A methionine sits on a helix of our target, beside a phenylalanine and among positively charged arginine and lysine side chains. The target is large ribosomal subunit protein uL29 from Nitrosococcus oceani, and our binder is an antibody Fv.

Here is the target: MMKVQELRTKTEDELRKELLELSRERFKLRMQMGTGQLVRNSELKRVRRSIARVKTVLTEKQQQAQ

And here is the starting design: VH: QVQLVQSGAEVKKPGSSVKVSCKASGGSLRNYIISWVRQAPGQGLEWMGWILSEIEKANYAQKFQGRVIITADESSNTAYMELNSLKSEDTAVYYCAKYYQNTDPETDRILFSGLDIWGQGTMVTVSS VL: DIVLTQTPLSLPVSLGDQASISCRSSQSLLNSNGDTYLHWYLQKPGQSPKLLIYKASNRASGVPDRFSGSGSGTDFTLKISRVEAEDLGVYFCSQNLPNQASTFGAGTKLELK

The two are predicted to dock like this:
């Protein structure tokens, strides 16, 4: 998920669900790497960046609600 | 704290199969790797395989490849080890155990160390 | 598979003795992340194994400081500075190097003379 504009169209609840799904995906990749399975570094980086973007948009929505 | 409770002792005939269960409590099974280890009477420990249920991956020791099936049911929070085509040499105590896990701060990967929580063991006796 | 060779296979002691158990690996247990994937377990009679030492030298939770692990590469030692009755049983070394089948040493029985 690389599109900040698309994330901004989502509700806070939808973003929290997306964050949970991304967090589980990160955990899955971290476990695969720890067992010595081939995981592209780009996959972990992509997921970590997506998590950061979702968190940024969540913060924006919280600030706008003030 | 995670606990692992195994199914009860079983007596089996040669050529049959056994399926031992390992129920986790105090944590979700999909957060862990579960290993199966056996010990024949008066003998040492022998690793059979492990399962990482989150990615639906099992890995087996070469000796047991083709005879052992390790599975997990996330809805019941239970792992299973099935051993087929039993022989008298398969008489042993069978353990499930989970790895100690921590995070490598440099790479963000989860590291798996020794087996820190063990089930109580399940005696399987194969006799004619 | 990686072979772990323990010596001695039997270690008779008196209570209060210092005890030392060796584990040698057929190949290095040092991973590229800098960790050494060698662990020690104690199995008391009638019980499941208990983790004592992980990654060569780290004591597991609740393990007394009279237990210490050392070594690197292929040669490892478990030391008990003062043996107590509760320390009697069989000690196993084990490895779980990533991308390798896990293996155990044959065990060392610590027993009273």
């Amino acid at each position: 998920m690389m599109k900040v504009q698309e994330l901004r169209t989502k509700t806070e609840d939808e973003l929290r669900k997306e964050l949970l799904e991304l967090s589980r995906e990160r955990f899955k990749l971290r476990m695969q790497m720890g067992t010595g399975q081939l995981v592209r570094n780009s996959e972990l980086k992509r997921v970590r960046r997506s998590i950061a973007r979702v968190k940024t948009v969540l913060t924006e929505k919280q600030q706008q609600a003030q | 704290q995670v606990q692992l409770v195994q199914s009860g002792a079983e007596v089996k005939k040669p050529g049959s199969s056994v399926k031992v269960s390992c129920k986790a409590s105090g944590g979700s099974l999909r957060n862990y790797i579960i290993s199966w280890v056996r010990q024949a009477p008066g003998q040492g420990l022998e690793w059979m395989g492990w399962i990482l249920s989150e990615i639906e991956k099992a890995n087996y020791a070469q000796k047991f490849q083709g005879r052992v099936i390790i599975t997990a049911d996330e809805s019941s929070n239970t792992a299973y080890m099935e051993l087929n085509s039993l022989k008298s040499e398969d008489t042993a105590v069978y353990y499930c155990a989970k790895y100690y896990q921590n995070t490598d701060p440099e790479t963000d990967r989860i590291l798996f160390s020794g087996l820190d929580i063990w089930g109580q063991g399940t005696m399987v006796t194969v006799s004619s | 598979d990686i072979v772990l060779t323990q010596t001695p296979l039997s270690l008779p002691v008196s209570l209060g003795d210092q005890a030392s158990i060796s584990c040698r690996s057929s190949q290095s247990l040092l991973n590229s992340n800098g960790d050494t994937y060698l662990h020690w377990y104690l199995q008391k009679p009638g019980q499941s194994p208990k983790l004592l030492i992980y990654k060569a030298s780290n004591r597991a939770s609740g393990v007394p400081d009279r237990f210490s692990g050392s070594g690197s590469g292929t040669d490892f030692t478990l030391k008990i500075s003062r043996v107590e009755a509760e320390d009697l049983g069989v000690y196993f070394c084990s490895q779980n190097l990533p991308n390798q089948a896990s293996t155990f040493g044959a065990g060392t029985k610590l027993e009273l003379k």

Every structure and binding effect that follows is computed rather than measured. Numbering runs sequentially along each chain, with no antibody scheme.

## Variant 1

If you make heavy-chain I55T, predicted binding goes up. This CDR-H2 position rests against target K28 and Q32 both before and after. The contacts alone don't explain the gain, though a smaller, polar threonine may suit those polar neighbours. This becomes the current lead.

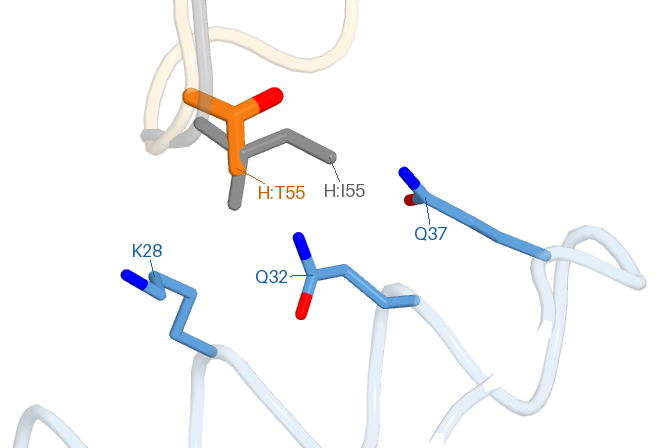
Heavy-chain I55T near target K28, Q32 and Q37, with the old side chain gray, the new one orange and target residues blue. Here and below, any dashes link polar atoms that lie close in one sampled model; the description keeps to bonds found in a majority of the models.

## Variant 2

Heavy-chain L52I brings a predicted affinity loss. Either side chain meets target M31. Elsewhere, heavy-chain R109 leaves target G34 while new contacts form with target F27, M31 and R48, so there is no obvious cause. We keep leucine.

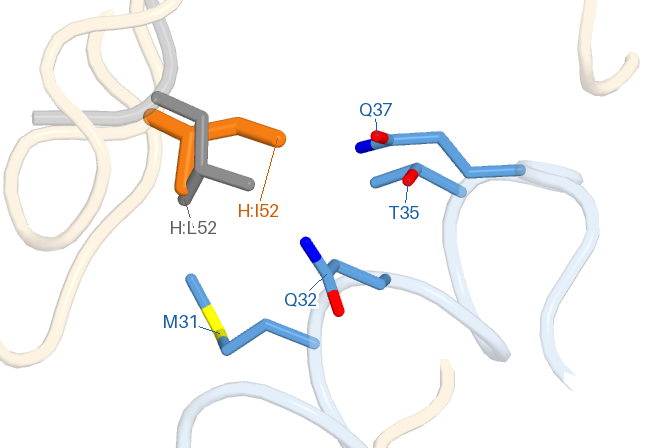
Heavy-chain L52I beside target M31, Q32 and T35.

## Variant 3

The computed verdict on heavy-chain I110A with light-chain P98D is greatly reduced binding. In the current lead, heavy-chain I110, in CDR-H3, nestles against target F27, R30 and M31, and shares a backbone hydrogen bond with that arginine. The proline only grazes target G34 and T35. The variant cannot be placed reliably. Lost hydrophobic contact is a plausible cause, but we can't separate the replacements, and keep neither.

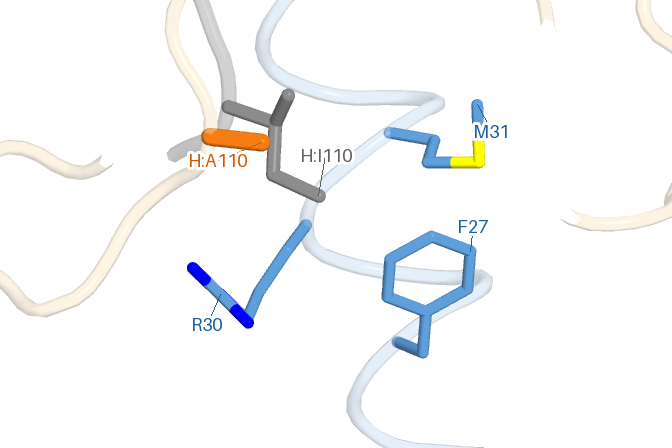
Heavy-chain I110A, overlaid on the earlier pose, with target F27, R30 and M31.

## Variant 4

Following heavy-chain I110F, the antibody is predicted to bind far more weakly. No dependable complex emerges. Phenylalanine is hydrophobic too, so the patch formed by target F27, R30 and M31 probably selects for shape as well. Isoleucine stays.

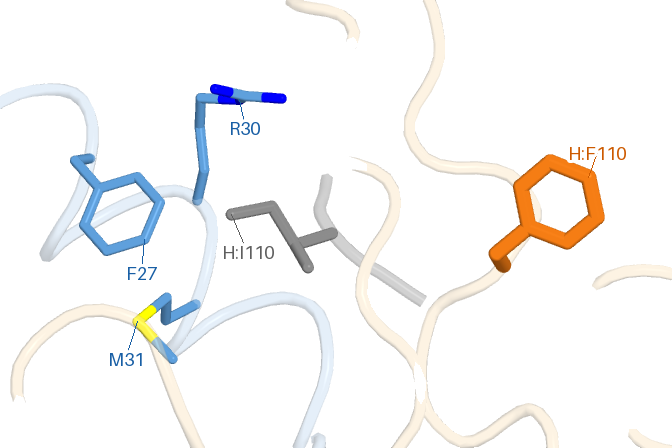
Heavy-chain I110F, overlaid on the earlier pose, with target F27, R30 and M31.

## Variant 5

If you make heavy-chain E54I and F112Y together, modelled binding rises. Heavy-chain position 54 gives up its salt bridge to target R24, keeps touching K28 and picks up F27, a natural partner for isoleucine. In CDR-H3, the tyrosine preserves the ring's contacts with target M31, G34 and T35, and adds a hydrogen bond to the M31 backbone. Either replacement could be responsible, and both enter the current lead.

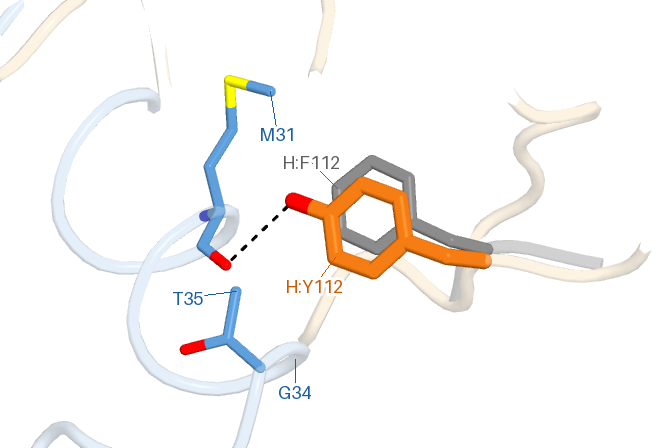
Heavy-chain F112Y beside target M31, G34 and T35.

## Variant 6

Combining heavy-chain W50T, R109V and I110D gives a large predicted affinity loss. Beforehand, the tryptophan touches target T35, the arginine M33 and G34, and the isoleucine the F27 patch. Afterwards we have no trustworthy structure. A carboxylate against that greasy patch could be costly, although any of these replacements may contribute. We drop them all.

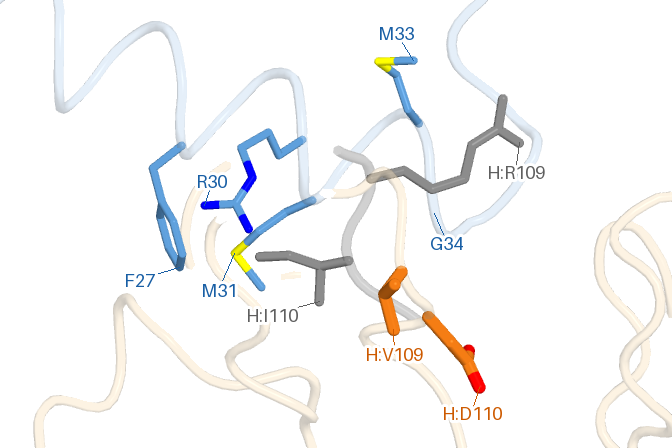
Heavy-chain R109V and I110D, overlaid on the earlier pose, with target F27, R30, M31, M33 and G34.

## Variant 7

For heavy-chain T103S and I110Q with light-chain N99F, the verdict is sharply reduced predicted binding. Besides the isoleucine's packing, this puts hydrogen bonds at risk: from the threonine to target R30, and from the CDR-L3 asparagine to the backbone of target T35 and G36. The new arrangement is too uncertain to say which survive. The current lead stands.

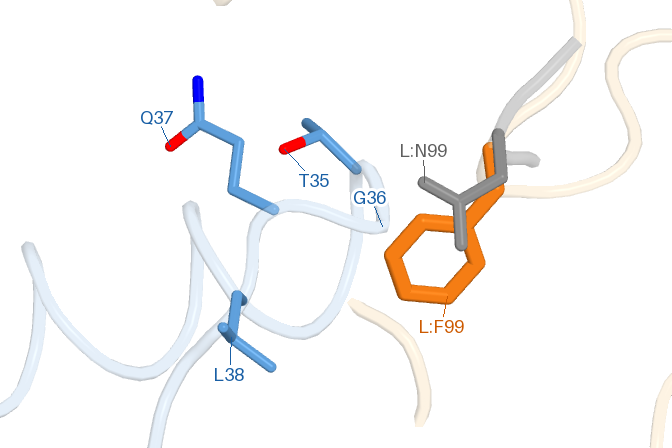
Light-chain N99F near target T35, G36, Q37 and L38.

## Variant 8

Following heavy-chain L52H and T55M, the antibody is expected to bind more weakly. The old side chains together cover target K28, M31 and Q32. Now the antibody shifts, both new ones land on target F27, and heavy-chain W50 loses target T35. Perhaps CDR-H2 cannot fit this pair in its former position. We take neither.

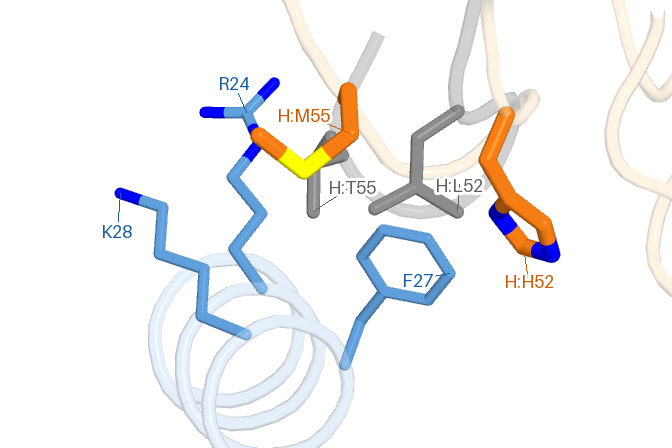
Heavy-chain L52H and T55M near target R24, F27 and K28, with the old binder overlaid on the new pose.

## Variant 9

Make heavy-chain D108Y and Y112W, and predicted binding falls steeply. The aspartate forms salt bridges with target R26 and R30, whereas neutral tyrosine retains only a backbone hydrogen bond to R30. The bulkier tryptophan touches target T35 but loses G34 and M31, including the hydrogen bond. Both losses look costly, though we can't apportion them. Both replacements are discarded.

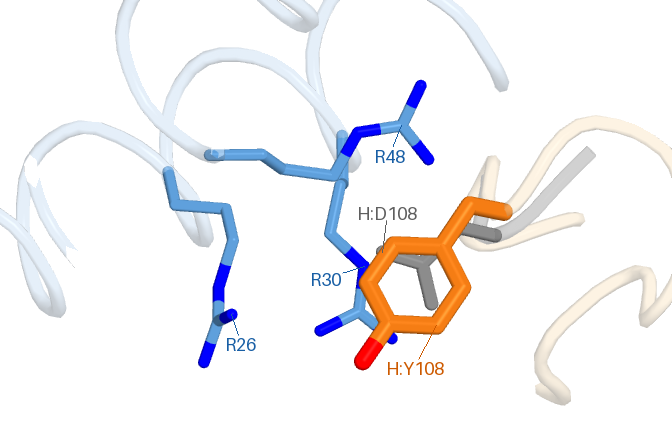
Heavy-chain D108Y among target R26, R30 and R48.

## Variant 10

Heavy-chain I110T leads to a predicted affinity loss. The backbone hydrogen bond with target R30 survives, but the packing against F27, R30 and M31 goes. Threonine branches like isoleucine, yet is probably too short and polar to cover this patch. We retain isoleucine.

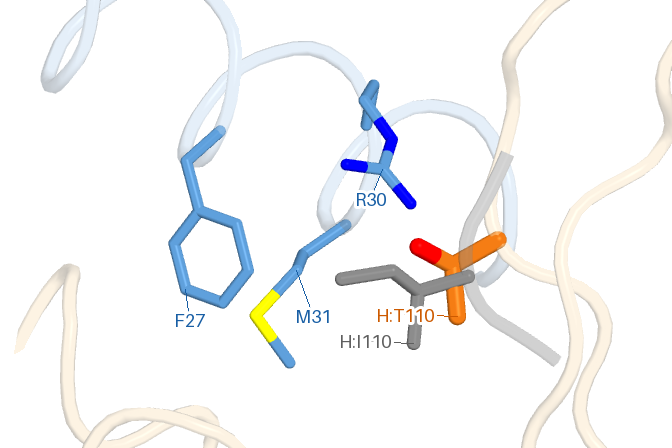
Heavy-chain I110T beside target F27, R30 and M31.

## Variant 11

The modelled verdict on heavy-chain I33L and L52I with light-chain L97I is improved binding. Heavy-chain position 33, in CDR-H1, goes from brushing target M31 and T35 to resting against T35. Heavy-chain position 52 keeps target M31 and Q32 and also reaches T35. The light-chain residue makes no lasting target contact in either form.

Remember that heavy-chain L52I fares worse alone, in an earlier background. Its effect may depend on its neighbours, or the other replacements may outweigh it. All three join the current lead.

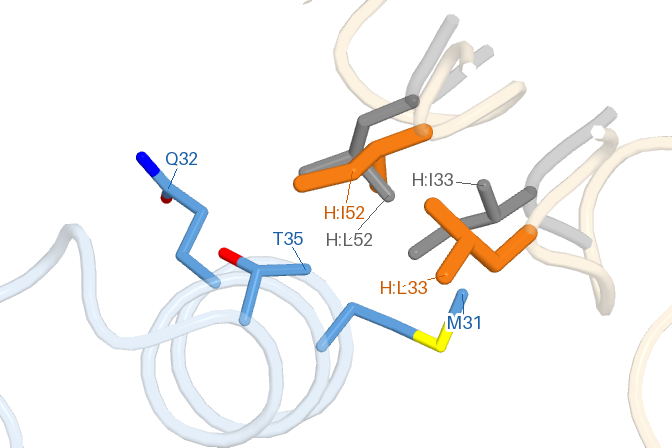
Heavy-chain I33L and L52I beside target M31, Q32 and T35.

## Variant 12

Following heavy-chain T103S, I110L and Y112D, computed binding is much weaker. The original residues hydrogen-bond to target R30 and M31 and cover the surface from F27 to T35. Aspartate removes an aromatic ring and leucine changes the branching, but without a credible complex we can't single out a cause. None is kept.

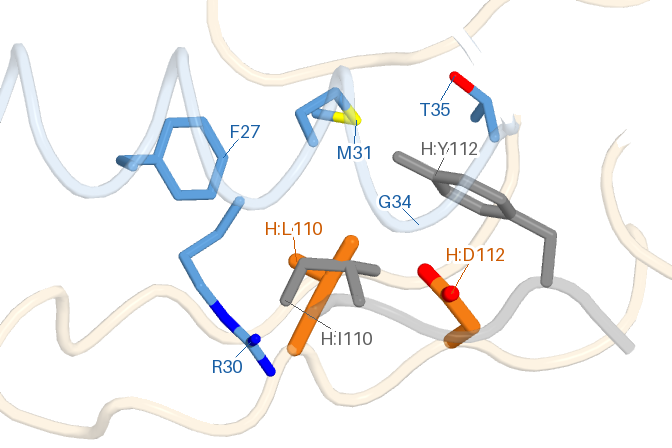
Heavy-chain I110L and Y112D with target F27, R30, M31, G34 and T35.

## Variant 13

If you make heavy-chain I52F and I54E with light-chain P98N, predicted binding drops a long way. The isoleucines span target R24, F27, K28, M31, Q32 and T35, while the proline skims G34 to G36. The variant finds no convincing placement. Earlier designs accommodate this glutamate, so crowding by phenylalanine is a reasonable suspicion, though unproven. The current lead is unchanged.

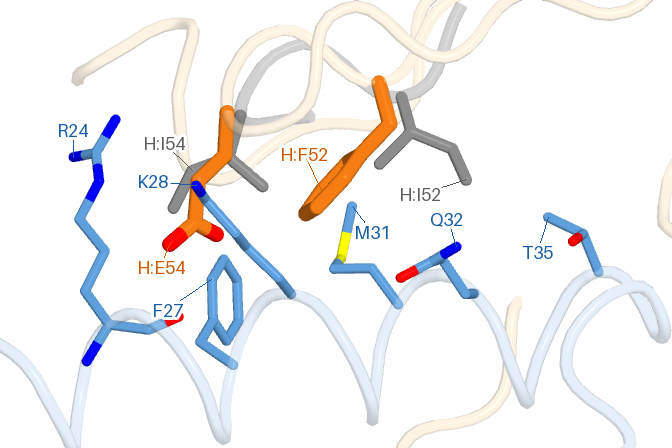
Heavy-chain I52F and I54E, overlaid on the earlier pose, with target R24, F27, K28, M31, Q32 and T35.

## Variant 14

Heavy-chain N59F yields roughly equal predicted affinity. Neither side chain at this CDR-H2 position steadily touches the target, which probably explains why so different a residue matters so little. We stay with asparagine.

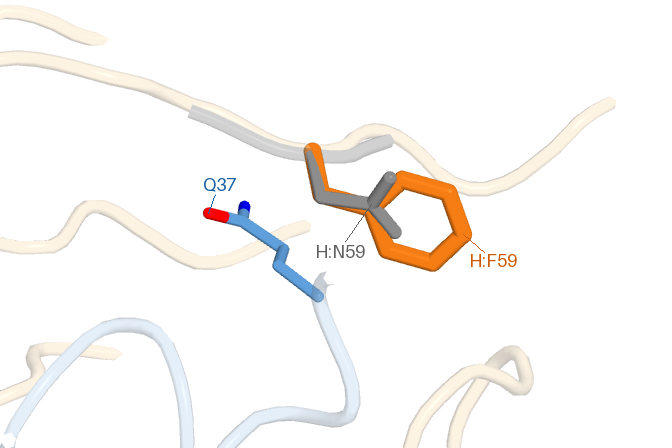
Heavy-chain N59F with target Q37.

## Variant 15

The verdict on heavy-chain L33Y is greatly reduced binding in the prediction. Tyrosine keeps leucine's contact with target T35, reaches M31 and hydrogen-bonds to its backbone. But heavy-chain Y112 loses those same interactions with M31, and light-chain N99 loses its backbone hydrogen bond with target T35. The tyrosines appear to compete for one spot, so we keep leucine.

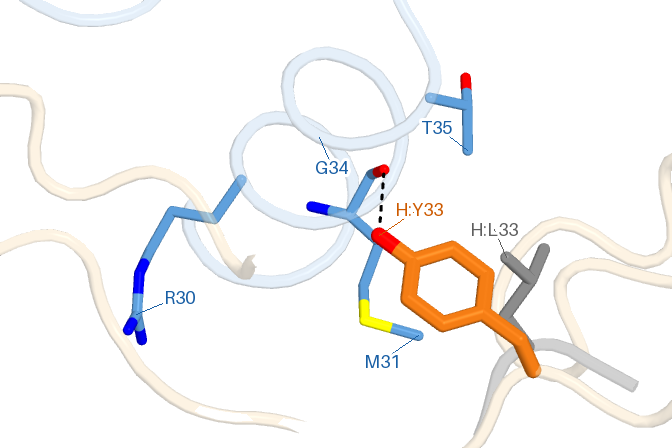
Heavy-chain L33Y near target R30, M31, G34 and T35.

## What this target wants

The best design overall is variant 11, carrying heavy-chain I33L, L52I, E54I, I55T and F112Y, plus light-chain L97I. It is predicted to bind far better than the start, with moderate confidence in the modelled interface.

Here is its sequence: VH: QVQLVQSGAEVKKPGSSVKVSCKASGGSLRNYLISWVRQAPGQGLEWMGWIISITEKANYAQKFQGRVIITADESSNTAYMELNSLKSEDTAVYYCAKYYQNTDPETDRILYSGLDIWGQGTMVTVSS VL: DIVLTQTPLSLPVSLGDQASISCRSSQSLLNSNGDTYLHWYLQKPGQSPKLLIYKASNRASGVPDRFSGSGSGTDFTLKISRVEAEDLGVYFCSQNIPNQASTFGAGTKLELK

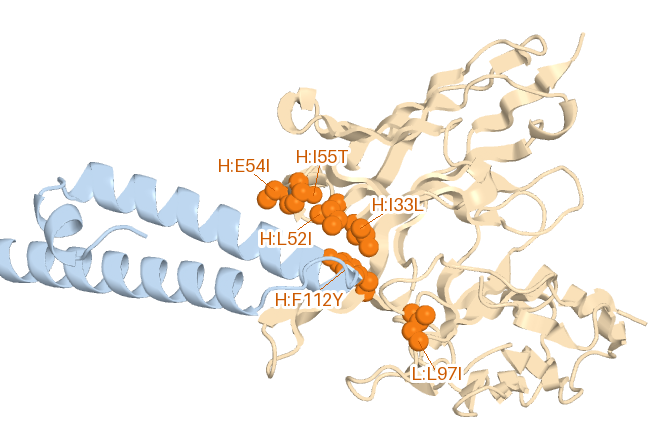
The final complex, with the target pale blue, the binder pale orange and side chains that differ from the start as orange spheres.

The predictions favor a CDR-H3 fitted closely around target F27, R30 and M31. Keep isoleucine at heavy-chain 110, since every variant that replaces it does worse, including phenylalanine or threonine alone. The favored designs also meet target R26 and R30 with acidic heavy-chain D108, hydrogen-bond to that R30 through heavy-chain T103, and use heavy-chain Y112 for both ring packing and a hydrogen bond to the target M31 backbone.

Around that core, the predictions favor a combination of aliphatic side chains at heavy-chain 33, 52 and 54, with a small, polar threonine at 55. Heavy-chain W50 and light-chain N99 hold the edge at target T35 and G36. The results argue against a tyrosine at heavy-chain 33 and, less directly, against rings at heavy-chain 52 or removing the charge at heavy-chain 108. And whenever you add a contact, check which existing one it displaces.